# Editing a minibinder against an HPt domain-containing protein

The target is an HPt domain-containing protein from Spirochaetota.

Target sequence: MEELNIFDYDKLLENYYNEEKIINEVLMIFTNTVRSQLEELKVIMASEPIDIGKIRFIAHSIKGSAHNLTCMKLGDIAFDVQKACDEENTELIKQLLTVILPVFKETYEKIQRYLSI

Starting binder: QSEEEFIDKVVDLVLELEEENEDITKEEISELIIKLIKEYFERNNLDLEEFFELLPEVIKKLKKKRKKRKQQ

Computed backbone of the complex, before any changes:
């Protein structure tokens, strides 16, 4: 597993023209938002019936945000969730949601190293 | 109001504040830029991806205009 696929700080810094203080705020906003989105996904998955459309919307949002901030592994899993929603494959959706949680944890921990925590 | 117009307004406001307040810090400017973009996104119910796309464009244009100002 390539560590740069989890989070590529140097690429993010380059994309933001070396503005470290701005990146710190961006990363705090991102991690807080994705954590909240994943908690919402847990709630949706516990409901009957499962609202696949809402899962798709959230997965699309996580994908876009993660890819934009160089969190490619997290974004790729979110894209797989989005695709599983398009196929209405409920079993695959459930499986992928068990994978996305530890991937977010990995991503969060790597980001925290750069926030001097 | 287009995204380009919003970007130009933010950049022009920052440059005006820098001219009026020689003591303004880079930290204060960064906080202002993030605040203005957050307010824009809240008013327009925009996605966080769009927030993360706009912010580098504001920085880019600001640095370009600062360089031009120095050469004058």

All structures here, and all verdicts on whether an edit strengthens, weakens or maintains binding, are computed rather than measured.

## Ile34Gln, Lys60Gly, Lys63Glu

Q: What do Ile34Gln in binder helix 2 and Lys60Gly and Lys63Glu in helix 3 do?

A: Predicted affinity falls sharply, with no reliable pose. In the starting design, which remains the baseline, Ile34 rests against target Glu25, both lysines touch target Tyr17, and Lys63 pairs with target Glu19. Reversing that charge could turn attraction into repulsion.

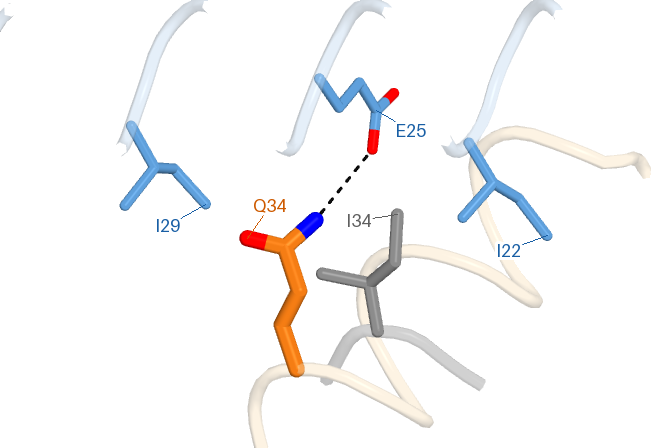
Ile34Gln (old side chain gray, new orange) beside target Ile22, Glu25 and Ile29 (blue). Each close-up shows one of several predicted models, with close polar atoms joined by dashes; a bond that most other predictions lack is treated as absent in the text.

## Leu48Tyr, Ile59Tyr

Q: How does helix 3 take Leu48Tyr and Ile59Tyr?

A: The pair is predicted to diminish binding. Binder Tyr48 still meets target Thr33, while Tyr59 keeps target Glu19 and Ile22 but loses Tyr17. The salt bridge to target Glu19 passes from binder Lys63 to Arg66, so the larger rings may shift the fit.

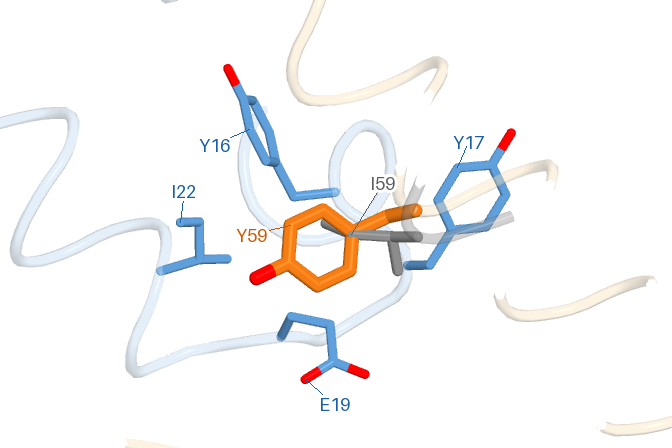
Ile59Tyr with target Tyr16, Tyr17, Glu19 and Ile22.

## Glu49Ala, Leu55Asn, Lys60Arg

Q: What follows from Glu49Ala, Leu55Asn and Lys60Arg?

A: Predicted affinity decreases steeply. Binder positions 49 and 60 keep their target partners, Gly64 and Tyr17, while Asn55 trades target Ile22 for Val26. Placing a polar amide among these greasy side chains is a plausible cost.

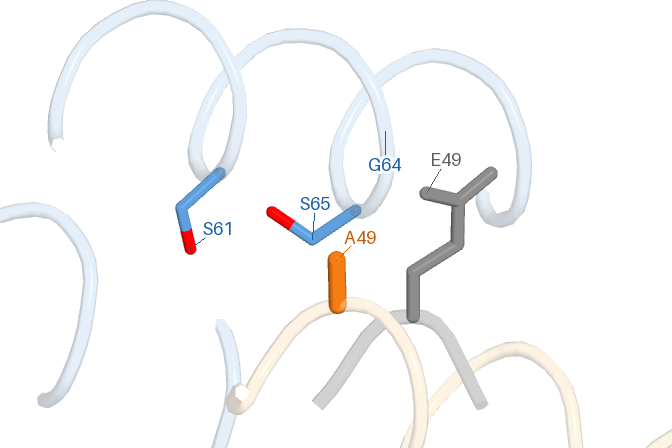
Glu49Ala near target Ser61, Gly64 and Ser65.

## Glu49Asp, Lys60Gln

Q: How do Glu49Asp and Lys60Gln fare?

A: Predicted affinity falls. Binder Asp49 stays against target Gly64, and hydrogen bonds appear from Gln60 to target Tyr17 and from binder Asp47 to target Ser61. These contacts don't explain the decline.

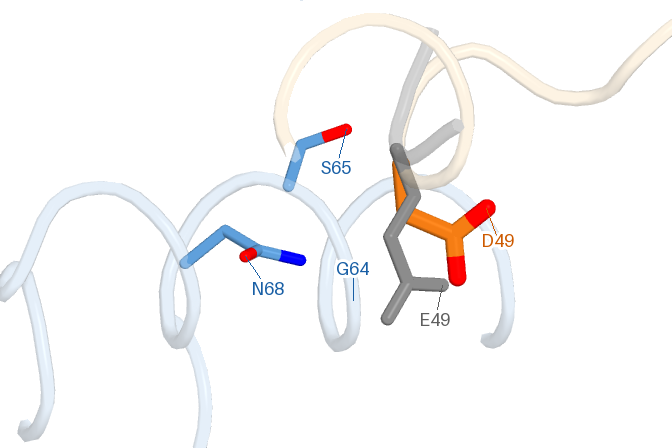
Glu49Asp near target Gly64, Ser65 and Asn68.

## Phe52Met, Glu53Leu, Lys60Val

Q: What happens with Phe52Met, Glu53Leu and Lys60Val?

A: They are predicted to diminish binding greatly, leaving the pose uncertain. Baseline Phe52 nestles among target Val26, Phe30, Ser65, Asn68 and Leu69, whereas Glu53 only grazes that asparagine. Flexible methionine may fill the ring's space poorly, though its effect isn't isolated.

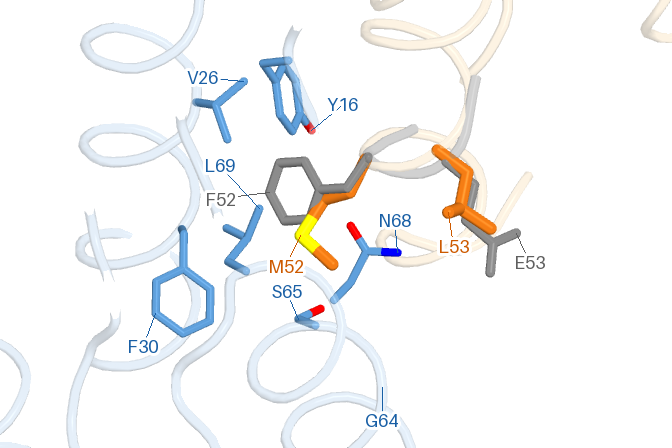
Phe52Met and Glu53Leu laid onto the baseline pose, near target Phe30, Asn68 and Leu69.

## Ile34Val, Phe52Ala

Q: What about the smaller side chains of Ile34Val and Phe52Ala?

A: Predicted affinity falls a long way. Binder Val34 still touches target Glu25. Ala52 retains the backbone hydrogen bond to target Tyr16 but packs only against target Leu69, suggesting an underfilled pocket. Binder Glu27 also loses its salt bridge to target Lys21.

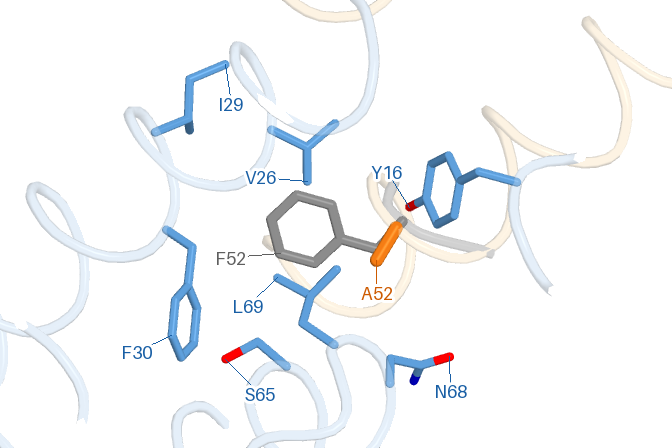
Phe52Ala among target Val26, Phe30, Ser65 and Leu69.

## Lys38Arg, Glu49Gly, Phe52Tyr

Q: Where do Lys38Arg, Glu49Gly and Phe52Tyr lead?

A: Predicted affinity decreases. Binder Tyr52 preserves phenylalanine's contacts, but Arg38 and Gly49 only skim the target. Binder Leu48 and Phe51 also let go of target Thr33 and Ile29, so the cost may lie in looser packing around the ring.

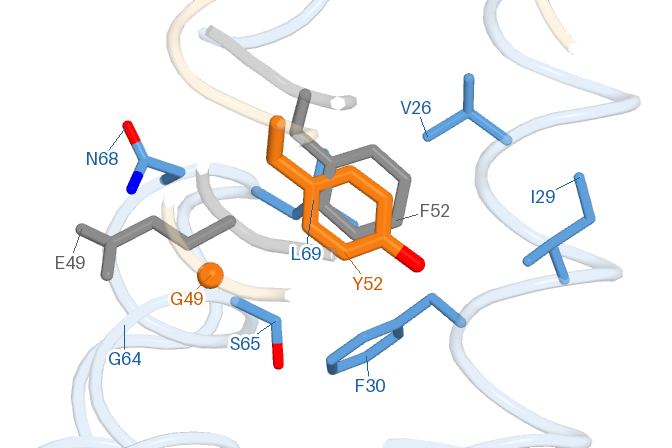
Phe52Tyr and Glu49Gly with target Phe30, Gly64, Ser65 and Asn68.

## Ile34His, Phe52Val, Pro56Trp

Q: How does the binder respond to Ile34His, Phe52Val and Pro56Trp?

A: Predicted affinity falls drastically, and no dependable pose emerges. Valine may be too small to replace Phe52, and tryptophan may crowd target Tyr16, where proline rests in the baseline.

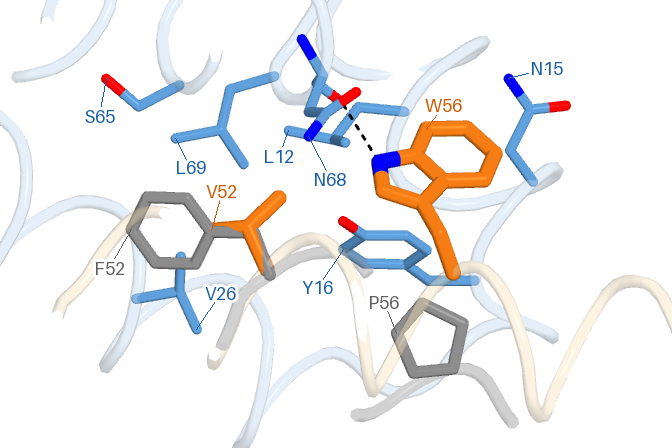
Phe52Val and Pro56Trp near target Tyr16, Val26 and Asn68.

## Asp47Gly, Pro56Glu, Lys60Glu

Q: What does the loop edit Asp47Gly do alongside Pro56Glu and Lys60Glu?

A: This variant is predicted to diminish binding substantially. Binder position 47 has no stable contact either way. The glutamates still lie against target Tyr16 and Tyr17, but binder Ile59 loses target Glu19. Extra negative charge may be unwelcome near that acidic residue.

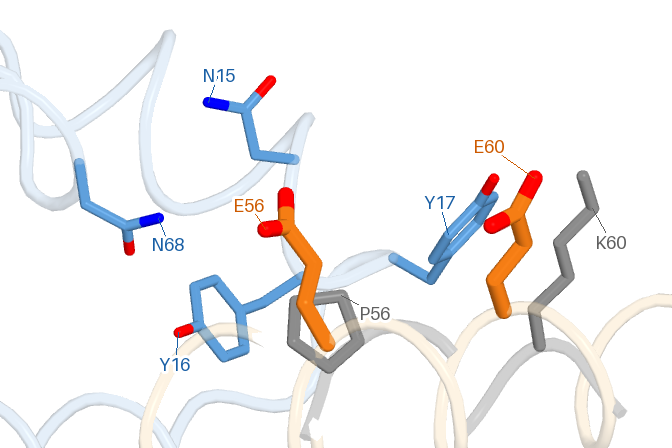
Pro56Glu and Lys60Glu beside target Tyr16 and Tyr17.

## Glu27Ile, Glu53Arg, Ile59Phe

Q: What comes of Glu27Ile, Glu53Arg and Ile59Phe?

A: Predicted affinity decreases greatly, and the binder cannot be placed reliably. Ile27 cannot form glutamate's salt bridge to target Lys21. Phe59, like tyrosine earlier, may be too bulky beside target Tyr17 and Ile22.

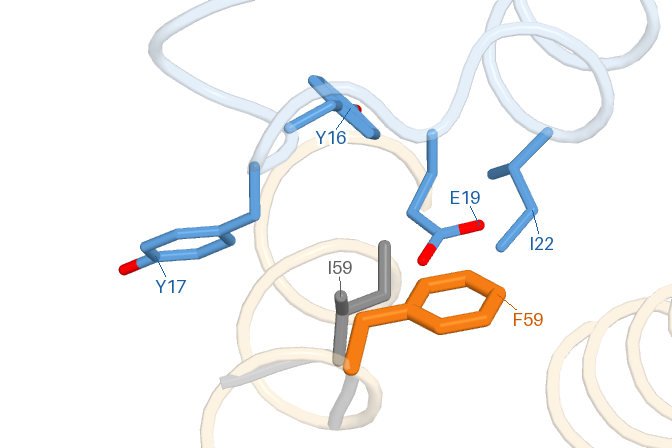
Ile59Phe laid onto the baseline pose, with target Tyr17, Glu19 and Ile22.

## Leu48Glu, Lys60Ile, Lys63Glu

Q: How do Leu48Glu, Lys60Ile and Lys63Glu compare with the baseline?

A: Predicted affinity falls far below it, without a trustworthy pose. Possible costs include a charge where binder Leu48 packed against target Thr33, and an acid again replacing the lysine paired with target Glu19.

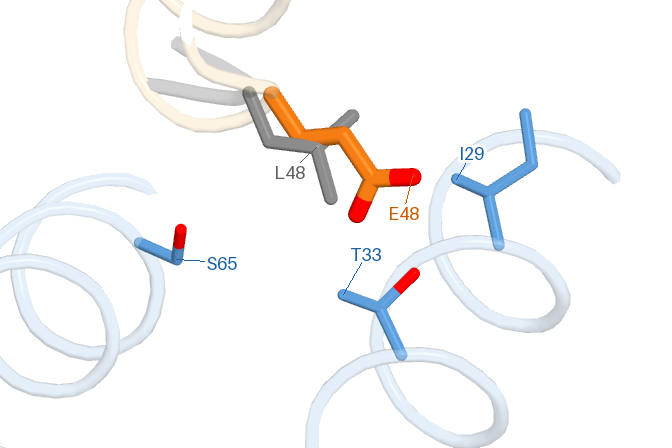
Leu48Glu laid onto the baseline pose, near target Ile29, Thr33 and Ser65.

## Ile34Glu, Leu48Ser, Lys60Arg

Q: What is the effect of Ile34Glu, Leu48Ser and Lys60Arg?

A: They are predicted to diminish binding severely, and the pose is unresolved. Both contacting helices give up a hydrophobic side chain, and binder Glu34 could repel target Glu25.

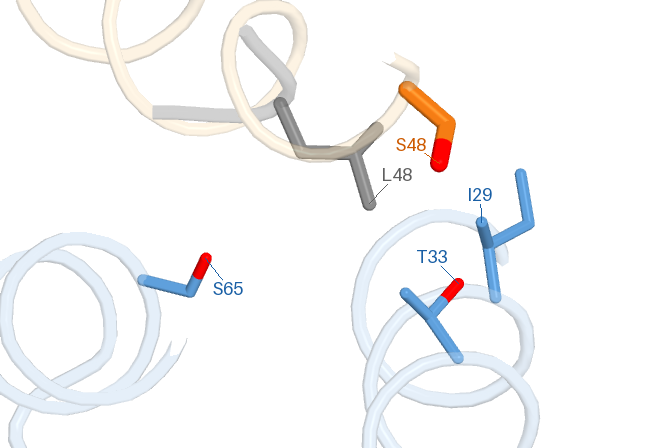
Leu48Ser near target Ile29, Thr33 and Ser65.

## Lys26Arg, Pro56Gln

Q: What happens with Lys26Arg in helix 2 and Pro56Gln in helix 3?

A: Predicted affinity rises, making this variant the baseline. Binder Arg26 forms a salt bridge with target Glu19, where lysine had no lasting contact. Gln56 keeps proline's packing against target Tyr16 and adds hydrogen bonds to target Tyr16 and Asn68.

Glutamine's neutral amide can both donate and accept hydrogen bonds, which may suit this spot better than the earlier glutamate or tryptophan. Either edit could drive the gain, which comes despite binder Phe52 losing its backbone hydrogen bond.

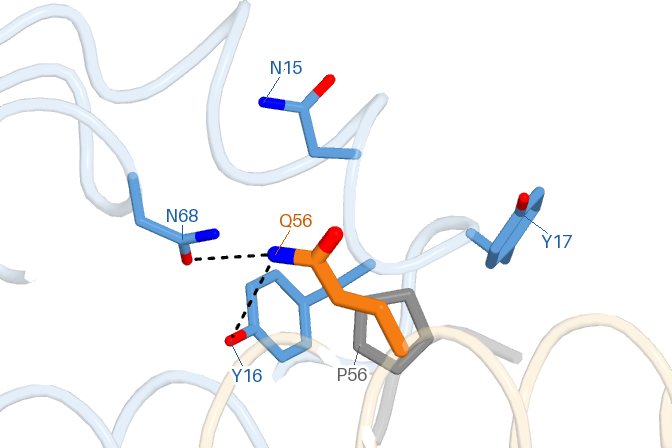
Pro56Gln with target Asn15, Tyr16, Tyr17 and Asn68.

## Ser30Thr, Phe52Val, Leu55Ile

Q: How do Ser30Thr, Phe52Val and Leu55Ile affect this baseline?

A: Predicted affinity decreases. Binder Thr30 adds contact with target Lys21, and Ile55 moves from target Tyr16 and Ile22 to Val26. Val52 loses target Val26, Phe30 and Ser65, while binder Gln56 loses its hydrogen bond to target Tyr16. The missing ring is again a likely cost.

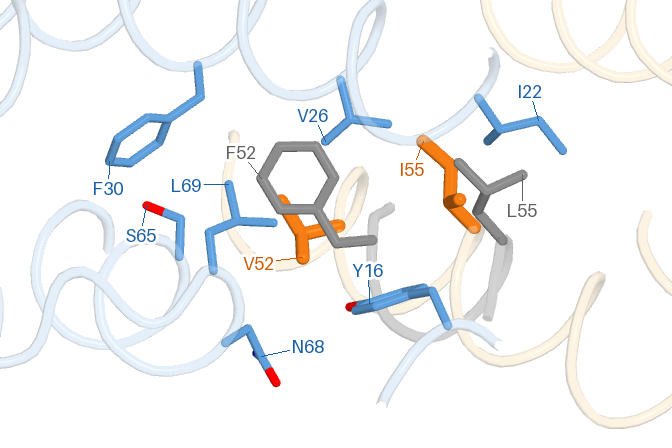
Phe52Val and Leu55Ile among target Tyr16, Ile22, Val26 and Phe30.

## Glu27Asp, Glu31Asp, Leu55Ile

Q: What about Glu27Asp and Glu31Asp in helix 2, together with Leu55Ile?

A: The combination is predicted to boost binding and becomes the baseline. Binder Asp27 packs against target Lys21, and Asp31 forms a salt bridge with it, despite sitting near the like-charged target Glu25. The shorter acids may meet that lysine better. Ile55 keeps target Tyr16 but loses Ile22; since it also appears in the previous variant, its contribution is unclear.

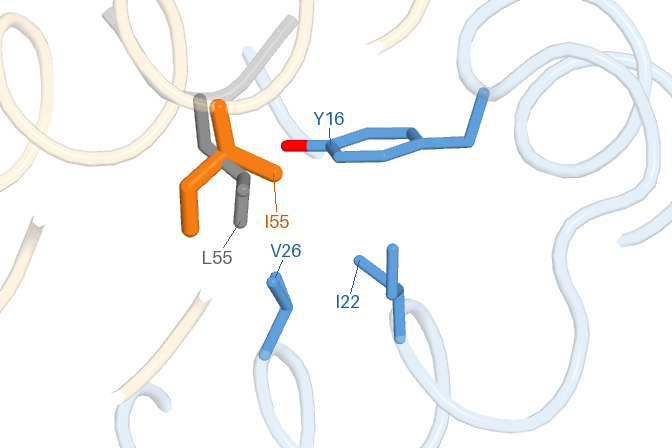
Leu55Ile beside target Tyr16, Ile22 and Val26.

## Asp31Glu, Leu48Phe, Ile55Phe

Q: Where do Asp31Glu, Leu48Phe and Ile55Phe take the design?

A: Predicted affinity falls, so the baseline stands. Binder Glu31 keeps the bridge to target Lys21, Phe48 spreads across target Val26, Ile29, Phe30, Ser65 and Leu69, and Phe55 reaches target Ile22 and Val26. However, binder Phe52 loses target Phe30, and Gln56 its hydrogen bond to target Asn68. The new rings may displace well-placed neighbors.

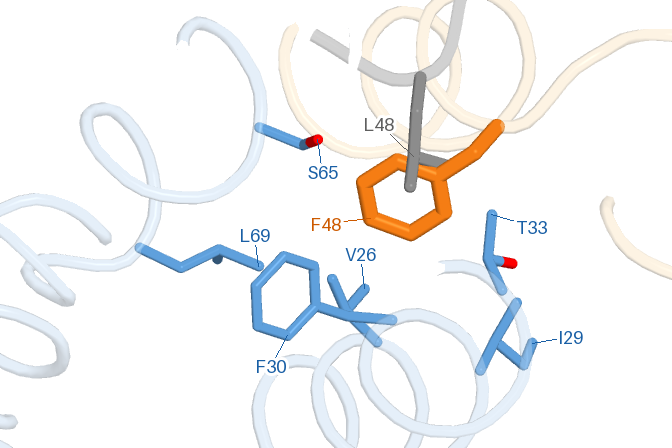
Leu48Phe among target Val26, Ile29, Phe30 and Leu69.

## Ile34Leu, Glu53Ser, Ile59Leu

Q: What do Ile34Leu, Glu53Ser and Ile59Leu do?

A: Predicted affinity increases, and the edits are kept. Binder Leu34 extends its packing to target Glu25, and Leu59 to target Tyr16. Ser53 hydrogen-bonds to target Asn68, which glutamate only brushed. Target Glu25 also gains a salt bridge with binder Lys38 and no longer sits close to binder Asp31. Leucine's different branching may refine the fit without adding bulk, though no edit is tested alone.

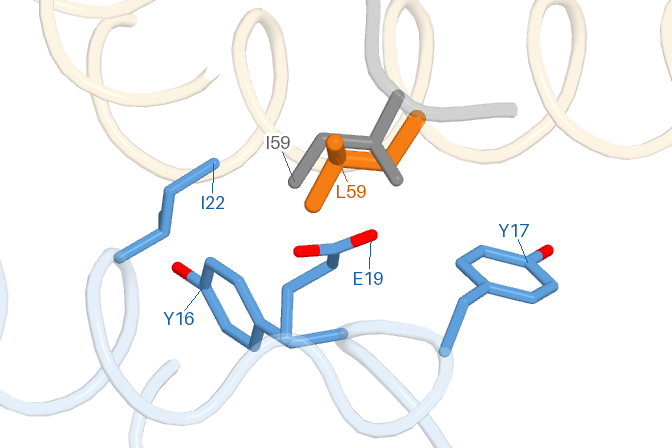
Ile59Leu with target Tyr16, Tyr17, Glu19 and Ile22.

## What this target wants

The best design carries Lys26Arg, Glu27Asp, Glu31Asp, Ile34Leu, Glu53Ser, Leu55Ile, Pro56Gln and Ile59Leu, and its predicted affinity is far above the starting binder's.

Final binder: QSEEEFIDKVVDLVLELEEENEDITRDEISDLILKLIKEYFERNNLDLEEFFSLIQEVLKKLKKKRKKRKQQ

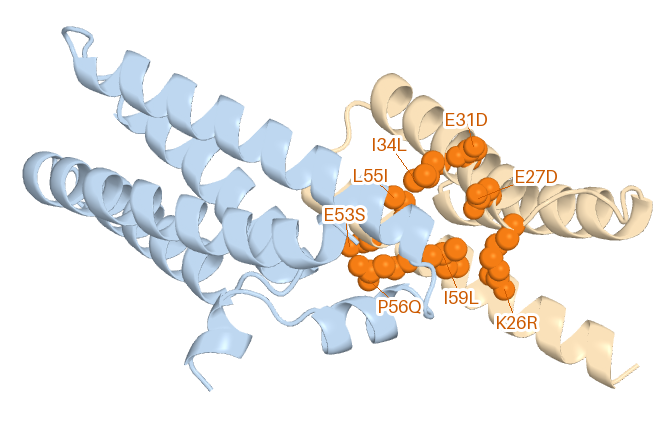
The final complex, with the target pale blue, the binder pale orange and the changed side chains as orange spheres.

Because the edits come in groups, preferences at single positions are inferences. The predictions favor phenylalanine at binder position 52, set against target Val26, Phe30, Ser65 and Leu69. They support it with medium-sized aliphatic side chains: binder Leu34, Leu48, Ile55 and Leu59.

Around this core, they favor neutral hydrogen bonding, with binder Ser53 and Gln56 engaging target Asn68 and Gln56 also reaching target Tyr16. Along helix 2 they favor complementary charges: binder Arg26, Asp31 and Lys38 opposite target Glu19, Lys21 and Glu25, respectively.

On the binder, the predictions argue against shrinking Phe52, adding rings at 48, 55, 56 or 59, making 34, 48 or 55 polar, and placing acids at 56, 60 or 63. Every variant that replaces binder Glu49 or Lys60 also loses predicted affinity, so keeping both is the cautious choice.